User: The target is the Immunity protein 40 domain-containing protein from Pseudomonas.

Target sequence: MTLADLQRLSVSQSELVLPYPHAITALQLLEATGAILMGWEGWLLYPDGRLGHSDMHQGTTDTSALSSSEAYSWAKASMTLSQNEHELQNETTDIKLLFCIVVNA

Starting minibinder: SRRRVVLTSARQHATGKGLTVETTVELRDDDDPDEVTTIPIVLLDDTIDVTVEGPGADSPAVRAFVERQVDTLRAR

A model of the two together, with the target as the first chain:
Amino acid sequence: MTLADLQRLSVSQSELVLPYPHAITALQLLEATGAILMGWEGWLLYPDGRLGHSDMHQGTTDTSALSSSEAYSWAKASMTLSQNEHELQNETTDIKLLFCIVVNA
Amino acid sequence: SRRRVVLTSARQHATGKGLTVETTVELRDDDDPDEVTTIPIVLLDDTIDVTVEGPGADSPAVRAFVERQVDTLRAR
Repeated sequence: MTLADLQRLSVSQSELVLPYPHAITALQLLEATGAILMGWEGWLLYPDGRLGHSDMHQGTTDTSALSSSEAYSWAKASMTLSQNEHELQNETTDIKLLFCIVVNA
Repeated sequence: SRRRVVLTSARQHATGKGLTVETTVELRDDDDPDEVTTIPIVLLDDTIDVTVEGPGADSPAVRAFVERQVDTLRAR
């Protein structure tokens, strides 16, 4: 799976906005390109197809303090924390958490 | 009475000290739905240092939430 494949799966034409399994793959591929990770923002996909930004889930990266591998490793951990709690809180809803990955390339 | 945790915010900041996870949960009582306690929880992964303050901080529901967060960080 390539970054072009992931961009086609993204709900945004200009950003990578992906569900948890694909978001983790995107982190791996972006790290390999040397992209500078700035963080990620949670989006919500509602069952009626509406998209919203999540006020509950986001992650930021202090790029002055972290190596690239550390930044991507922590983003994986933070996305995992958010996905796990989202699933528990939304067991009976069809609201999906999506991850908008923010890079400075 | 039965109490449960509902996550209302999770902000995660990666720094040279590791991952700081600042979460806010509501501790809700099923028998008194208007009684809500807001609990800030701070996790620092460099030492997995956990700060939980306020009424209900030692409840089983909050402990279970913290344990899930810690287990996830340790498994990374």

Model: Every structure and outcome here reflects a computational prediction of the interface, not a laboratory measurement.

User: What happens to binding in the first trial, with A to M at position 10? The binder's A10 pairs its strand backbone with target M56 and Q58.

Model: Binding probably improves greatly, and this becomes the current lead. M10 keeps the pairing and nestles against target H57, L81, S82 and E85, likely filling space that alanine leaves empty.

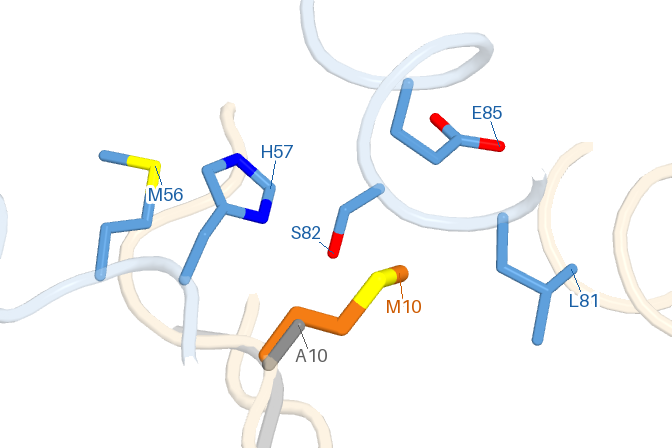
A to M at position 10, with the old side chain gray, the new one orange, and target M56, H57, L81, S82 and E85 blue. In every panel, a dashed line is a polar contact in that particular model; only those that persist from model to model count as bonds in the text.

User: Good idea or bad: S to P at position 9, R to Q at 11 and Q to M at 12? S9 grazes target M56, R11 hydrogen-bonds to target D55 and Q58, and Q12 to target Q58, T60, S78 and S82.

Model: Bad idea; predicted binding drops sharply. Those hydrogen bonds disappear. Proline may distort the strand, and methionine lacks glutamine's polar tip, but their effects can't be separated.

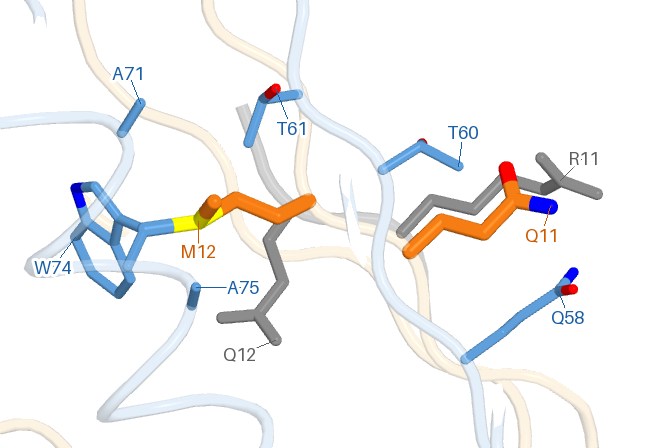
R to Q at position 11 and Q to M at 12, with the old binder overlaid on the new pose, near target Q58 and T60.

User: Are A to Q at position 14, Q to V at 69 and L to F at 73 predicted to strengthen or weaken binding? A14 meets target T60, D62 and W74; the other two touch target L81.

Model: Predicted to weaken it greatly. Q14 adds target L66 and F73 adds target W74, A77 and S78, while V69 stays on L81. Binder positions 10 to 12 lose contacts, so the added bulk may displace that strand.

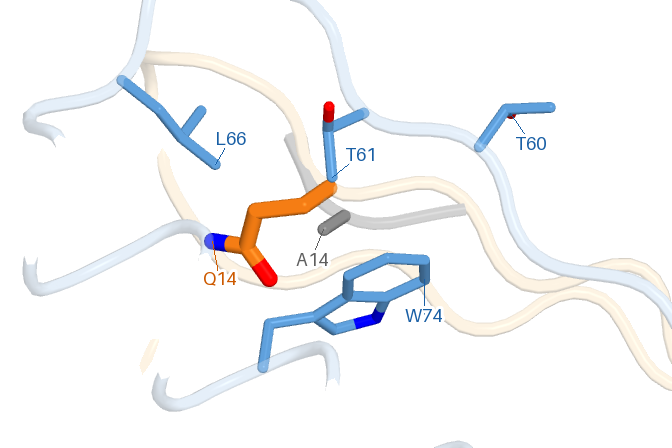
A to Q at position 14, beside target T60, L66 and W74.

User: What happens with L to Y at position 7, L to H at 19 and F to L at 65? On the target, L7 touches M56 and Q89, L19 touches W74 and S78, and F65 touches E85.

Model: Binding probably deteriorates severely. Y7 shifts to target E85, H19 only brushes target L66, and L65 meets target E85 and L88. Losing the nonpolar cover on W74 may contribute.

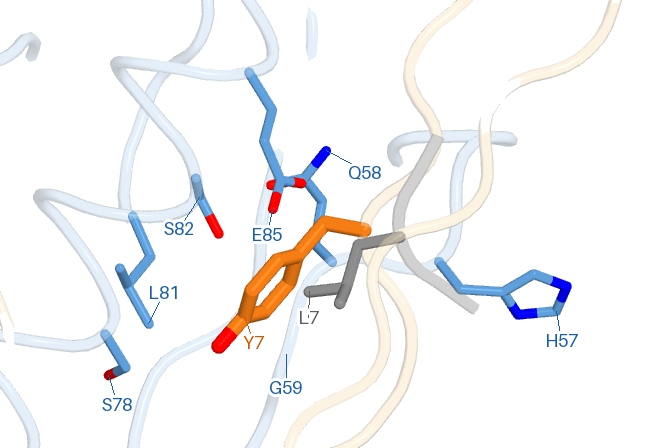
L to Y at position 7, with the old binder overlaid on the new pose, near target H57, L81 and E85.

User: Is Q to W at position 69 a good idea? This helix residue rests on target L81.

Model: Bad idea; modelled binding falls steeply. W69 touches target L81 and hydrogen-bonds to E85, but binder R11 and Q12 each lose a contact. The large ring may nudge the binder out of position.

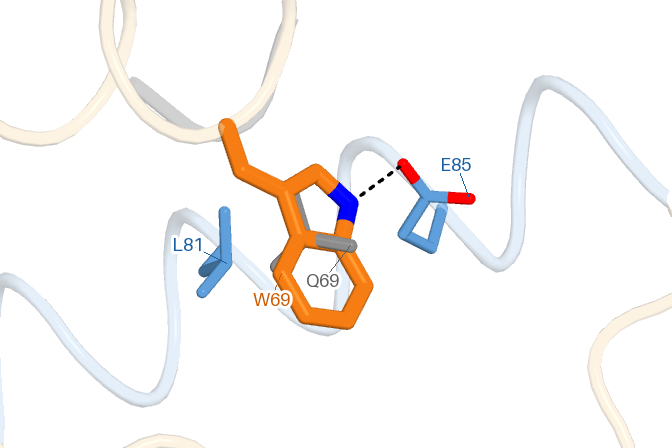
Q to W at position 69, beside target L81 and E85.

User: Do V to M at position 5, L to D at 7 and L to M at 19 strengthen or weaken binding? V5 skims target Q89, L7 touches target M56 and Q89, and L19 covers target W74 and S78.

Model: They are predicted to weaken it greatly. The binder's placement becomes too uncertain to read contacts. A charge replacing leucine beside target M56 is one possible cause.

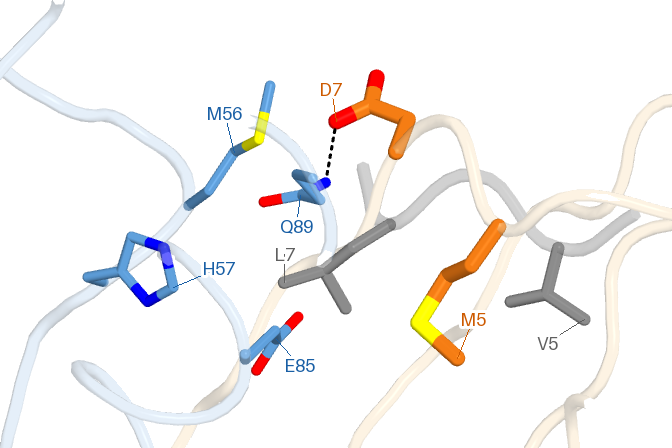
V to M at position 5 and L to D at 7, with target M56, H57, E85 and Q89.

User: What happens with M to R at position 10? M10 sits among target H57, L81, S82 and E85.

Model: Binding probably deteriorates sharply. R10 hydrogen-bonds to the backbone of target L81, but the position loses its packing and strand pairing. The hollow seems poorly suited to a long, charged side chain.

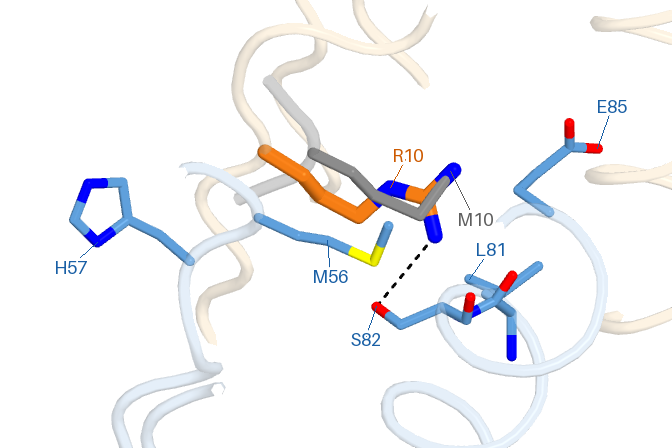
M to R at position 10, with target H57, L81, S82 and E85.

User: Good idea or bad: T to N at position 15, G to A at 16 and E to D at 22? T15 lightly touches target D62 and L66, G16 grazes target A65 and L66, and E22 has no lasting contact.

Model: Good idea; predicted affinity rises, and all three replacements join M10 in the current lead. Their contacts are essentially unchanged, leaving the gain unexplained.

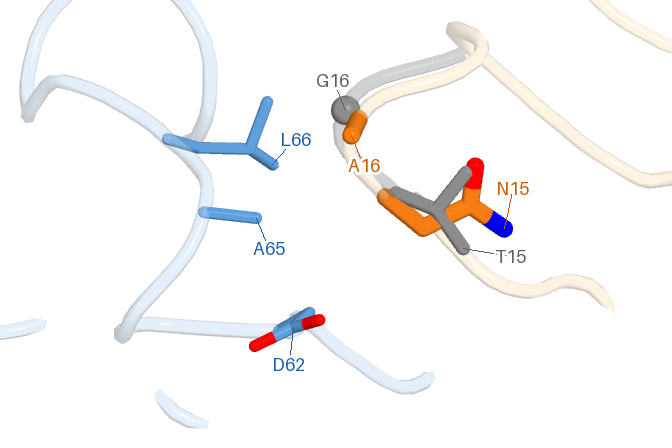
T to N at position 15 and G to A at 16, near target D62, A65 and L66.

User: Do D to E at position 30, G to D at 56 and Q to W at 69 strengthen or weaken binding? The first two don't engage the target. Q69 now touches target L81 and hydrogen-bonds to E85.

Model: They are predicted to weaken it greatly. W69 keeps those contacts, but binder M10 and R11 lose hydrogen bonds to target Q58, suggesting a loosened strand.

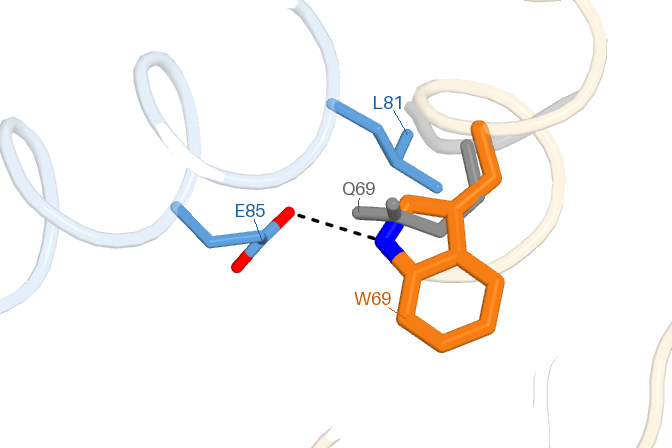
Q to W at position 69, near target L81 and E85.

User: What happens when the current lead carries only Q to W at position 69, where glutamine meets target L81 and E85?

Model: Binding probably deteriorates severely, so this replacement suffices for a large loss. W69 retains both partners, while binder L73 loses target L81, possibly through crowding.

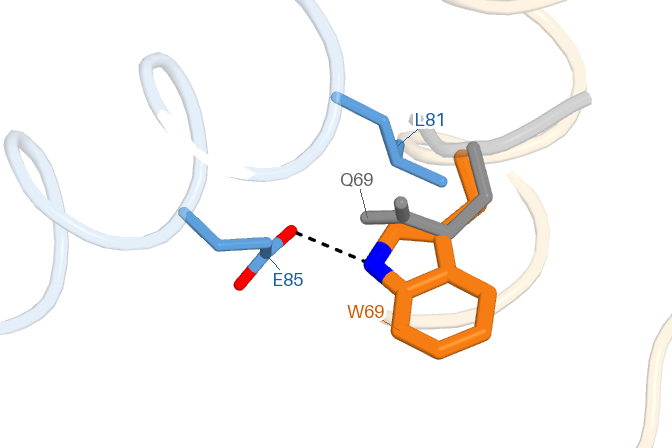
Q to W at position 69, with target L81 and E85.

User: Is Q to F at position 12 a good idea? Besides pairing with the target's strand, Q12 touches its L81 and hydrogen-bonds to its S78 and S82.

Model: Bad idea; predicted binding plunges. F12 keeps the pairing and lies against target W40, S78 and L81, but loses the bonds to both serines. This site apparently needs a polar partner.

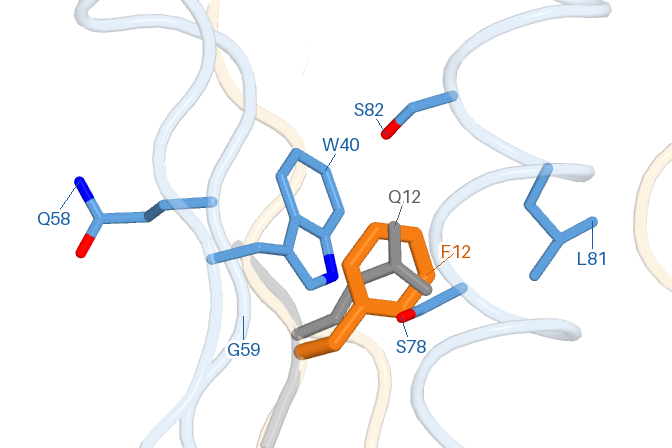
Q to F at position 12, among target W40, S78, L81 and S82.

User: Does L to F at position 19 strengthen or weaken binding? L19 leans on target W74 and S78.

Model: It is predicted to weaken it greatly. F19 keeps both and adds target L81, so the contacts don't explain the loss. The rigid ring may fit less comfortably.

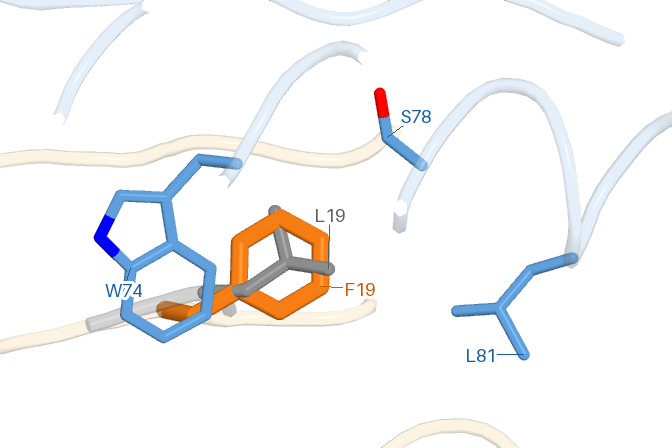
L to F at position 19, beside target W74, S78 and L81.

User: What happens with T to V at position 8, D to V at 34 and Q to W at 69? T8 skims target M56, D34 has no stable contact, and Q69 meets target L81 and E85.

Model: Binding probably deteriorates sharply. The valines add no contacts, W69 loses target E85, and backbone bonds to target Q58 and Q89 disappear. Given its effect alone, tryptophan is a likely contributor.

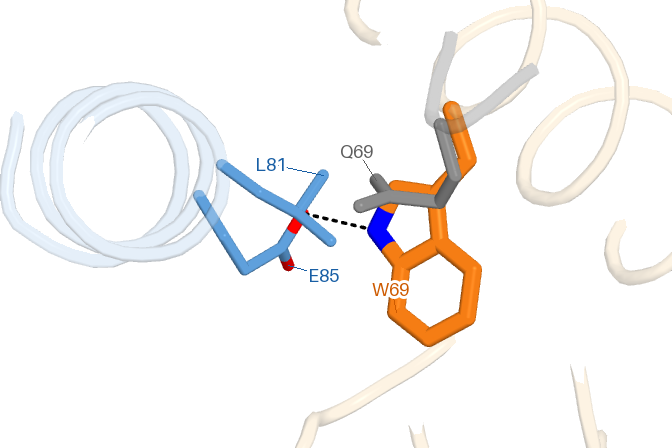
Q to W at position 69, alongside target L81 and E85.

User: Good idea or bad: R to P at position 2, P to D at 40 and Q to W at 69? Only Q69 consistently touches the target, at L81 and E85.

Model: Bad idea; computed binding drops steeply. W69 holds both partners, but binder M10 and R11 lose bonds to target Q58, again suggesting that the bulk unsettles the strand.

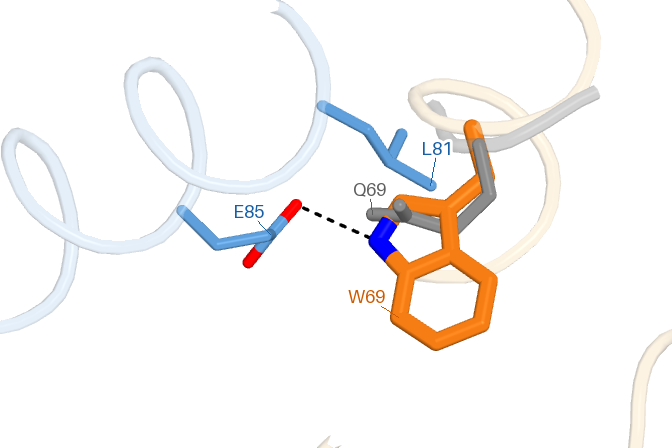
Q to W at position 69, next to target L81 and E85.

User: Do N to T at position 15, F to Y at 65 and Q to L at 69 strengthen or weaken binding? N15 brushes target D62 and L66, F65 rests on target E85, and Q69 meets target L81 and E85.

Model: They are predicted to weaken it. T15 stays peripheral and Y65 gains a hydrogen bond to target E85, while L69 loses glutamine's bond to E85 and its contact with L81. Those losses may outweigh the gain.

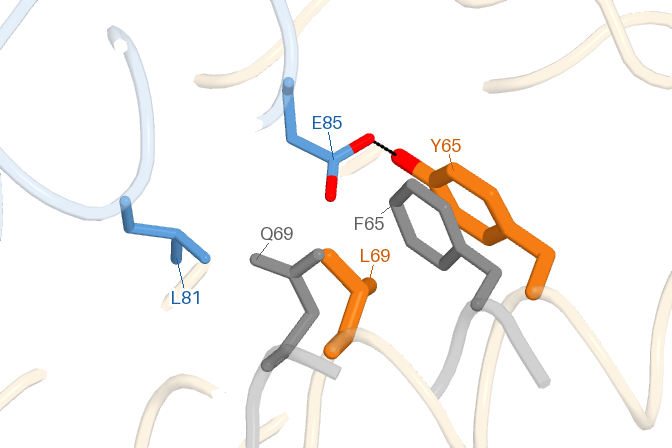
F to Y at position 65 and Q to L at 69, with target L81 and E85.

User: What happens with L to G at position 7? L7 lies against target M56 and Q89, with a backbone hydrogen bond to Q89.

Model: Binding probably deteriorates. G7 only grazes target Q89, although binder S9 picks up M56. Glycine removes the side chain and likely makes the strand floppier.

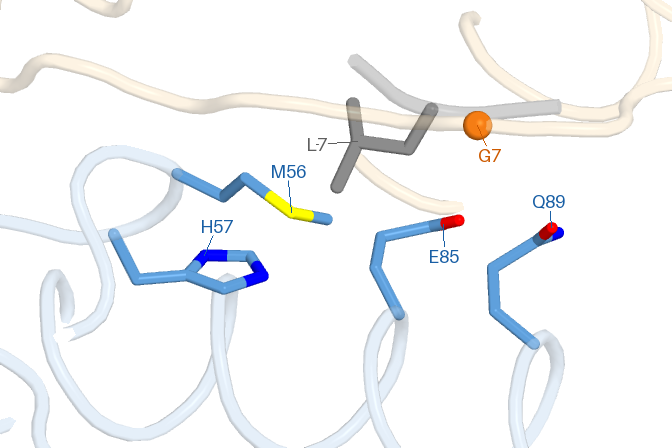
L to G at position 7, near target M56 and Q89.

User: Good idea or bad: M to L at position 10, A to G at 16 and Q to M at 69? M10 touches target H57, L81, S82 and E85, A16 skims target A65 and L66, and Q69 meets target L81 and E85.

Model: Bad idea; predicted binding drops. L10 and G16 keep the same partners, while M69 loses target E85. The missing hydrogen bond may matter, though this trial doesn't isolate it.

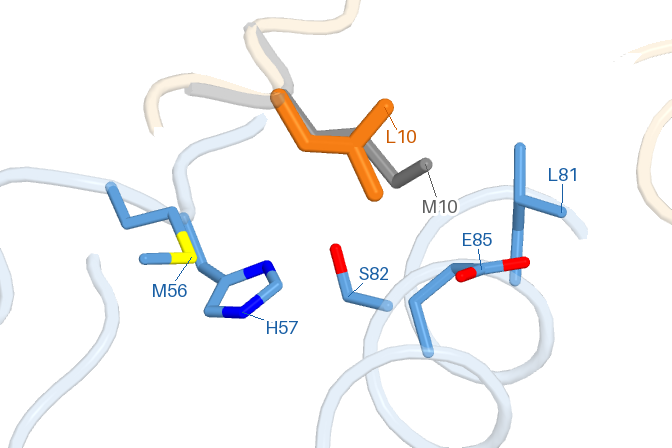
M to L at position 10, among target H57, L81, S82 and E85.

User: Which design comes out best, and what does this target want?

Model: The design with A to M at position 10, T to N at 15, G to A at 16 and E to D at 22 leads, and is predicted to bind far better than the start.

Its sequence: SRRRVVLTSMRQHANAKGLTVDTTVELRDDDDPDEVTTIPIVLLDDTIDVTVEGPGADSPAVRAFVERQVDTLRAR

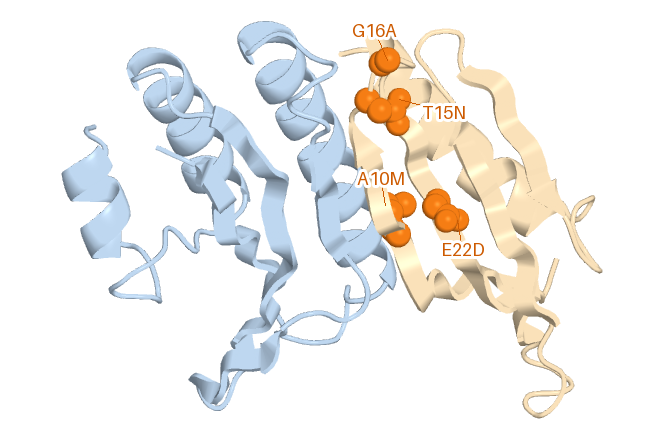
The final complex, with the target pale blue, the binder pale orange and side chains that differ from the start as orange spheres.

The predictions favor a binder strand whose positions 10, 12 and 14 pair with the backbone of target M56, Q58, T60 and D62. Methionine at 10 supplies flexible, nonpolar packing, and glutamine at 12 hydrogen-bonds to target S78 and S82. Leucines suit position 7, against target M56 and Q89, and position 19, against target W74 and S78.

On the binder's helix, they favor L73 against target L81 and polar Q69 at target E85, which also forms a salt bridge with binder R68. N15, A16 and D22 are supported only as a group.

They disfavor arginine at 10, glycine at 7, phenylalanine at 12 or 19, and tryptophan at 69. At those last three positions, an aromatic ring lowers predicted binding even when it adds contacts.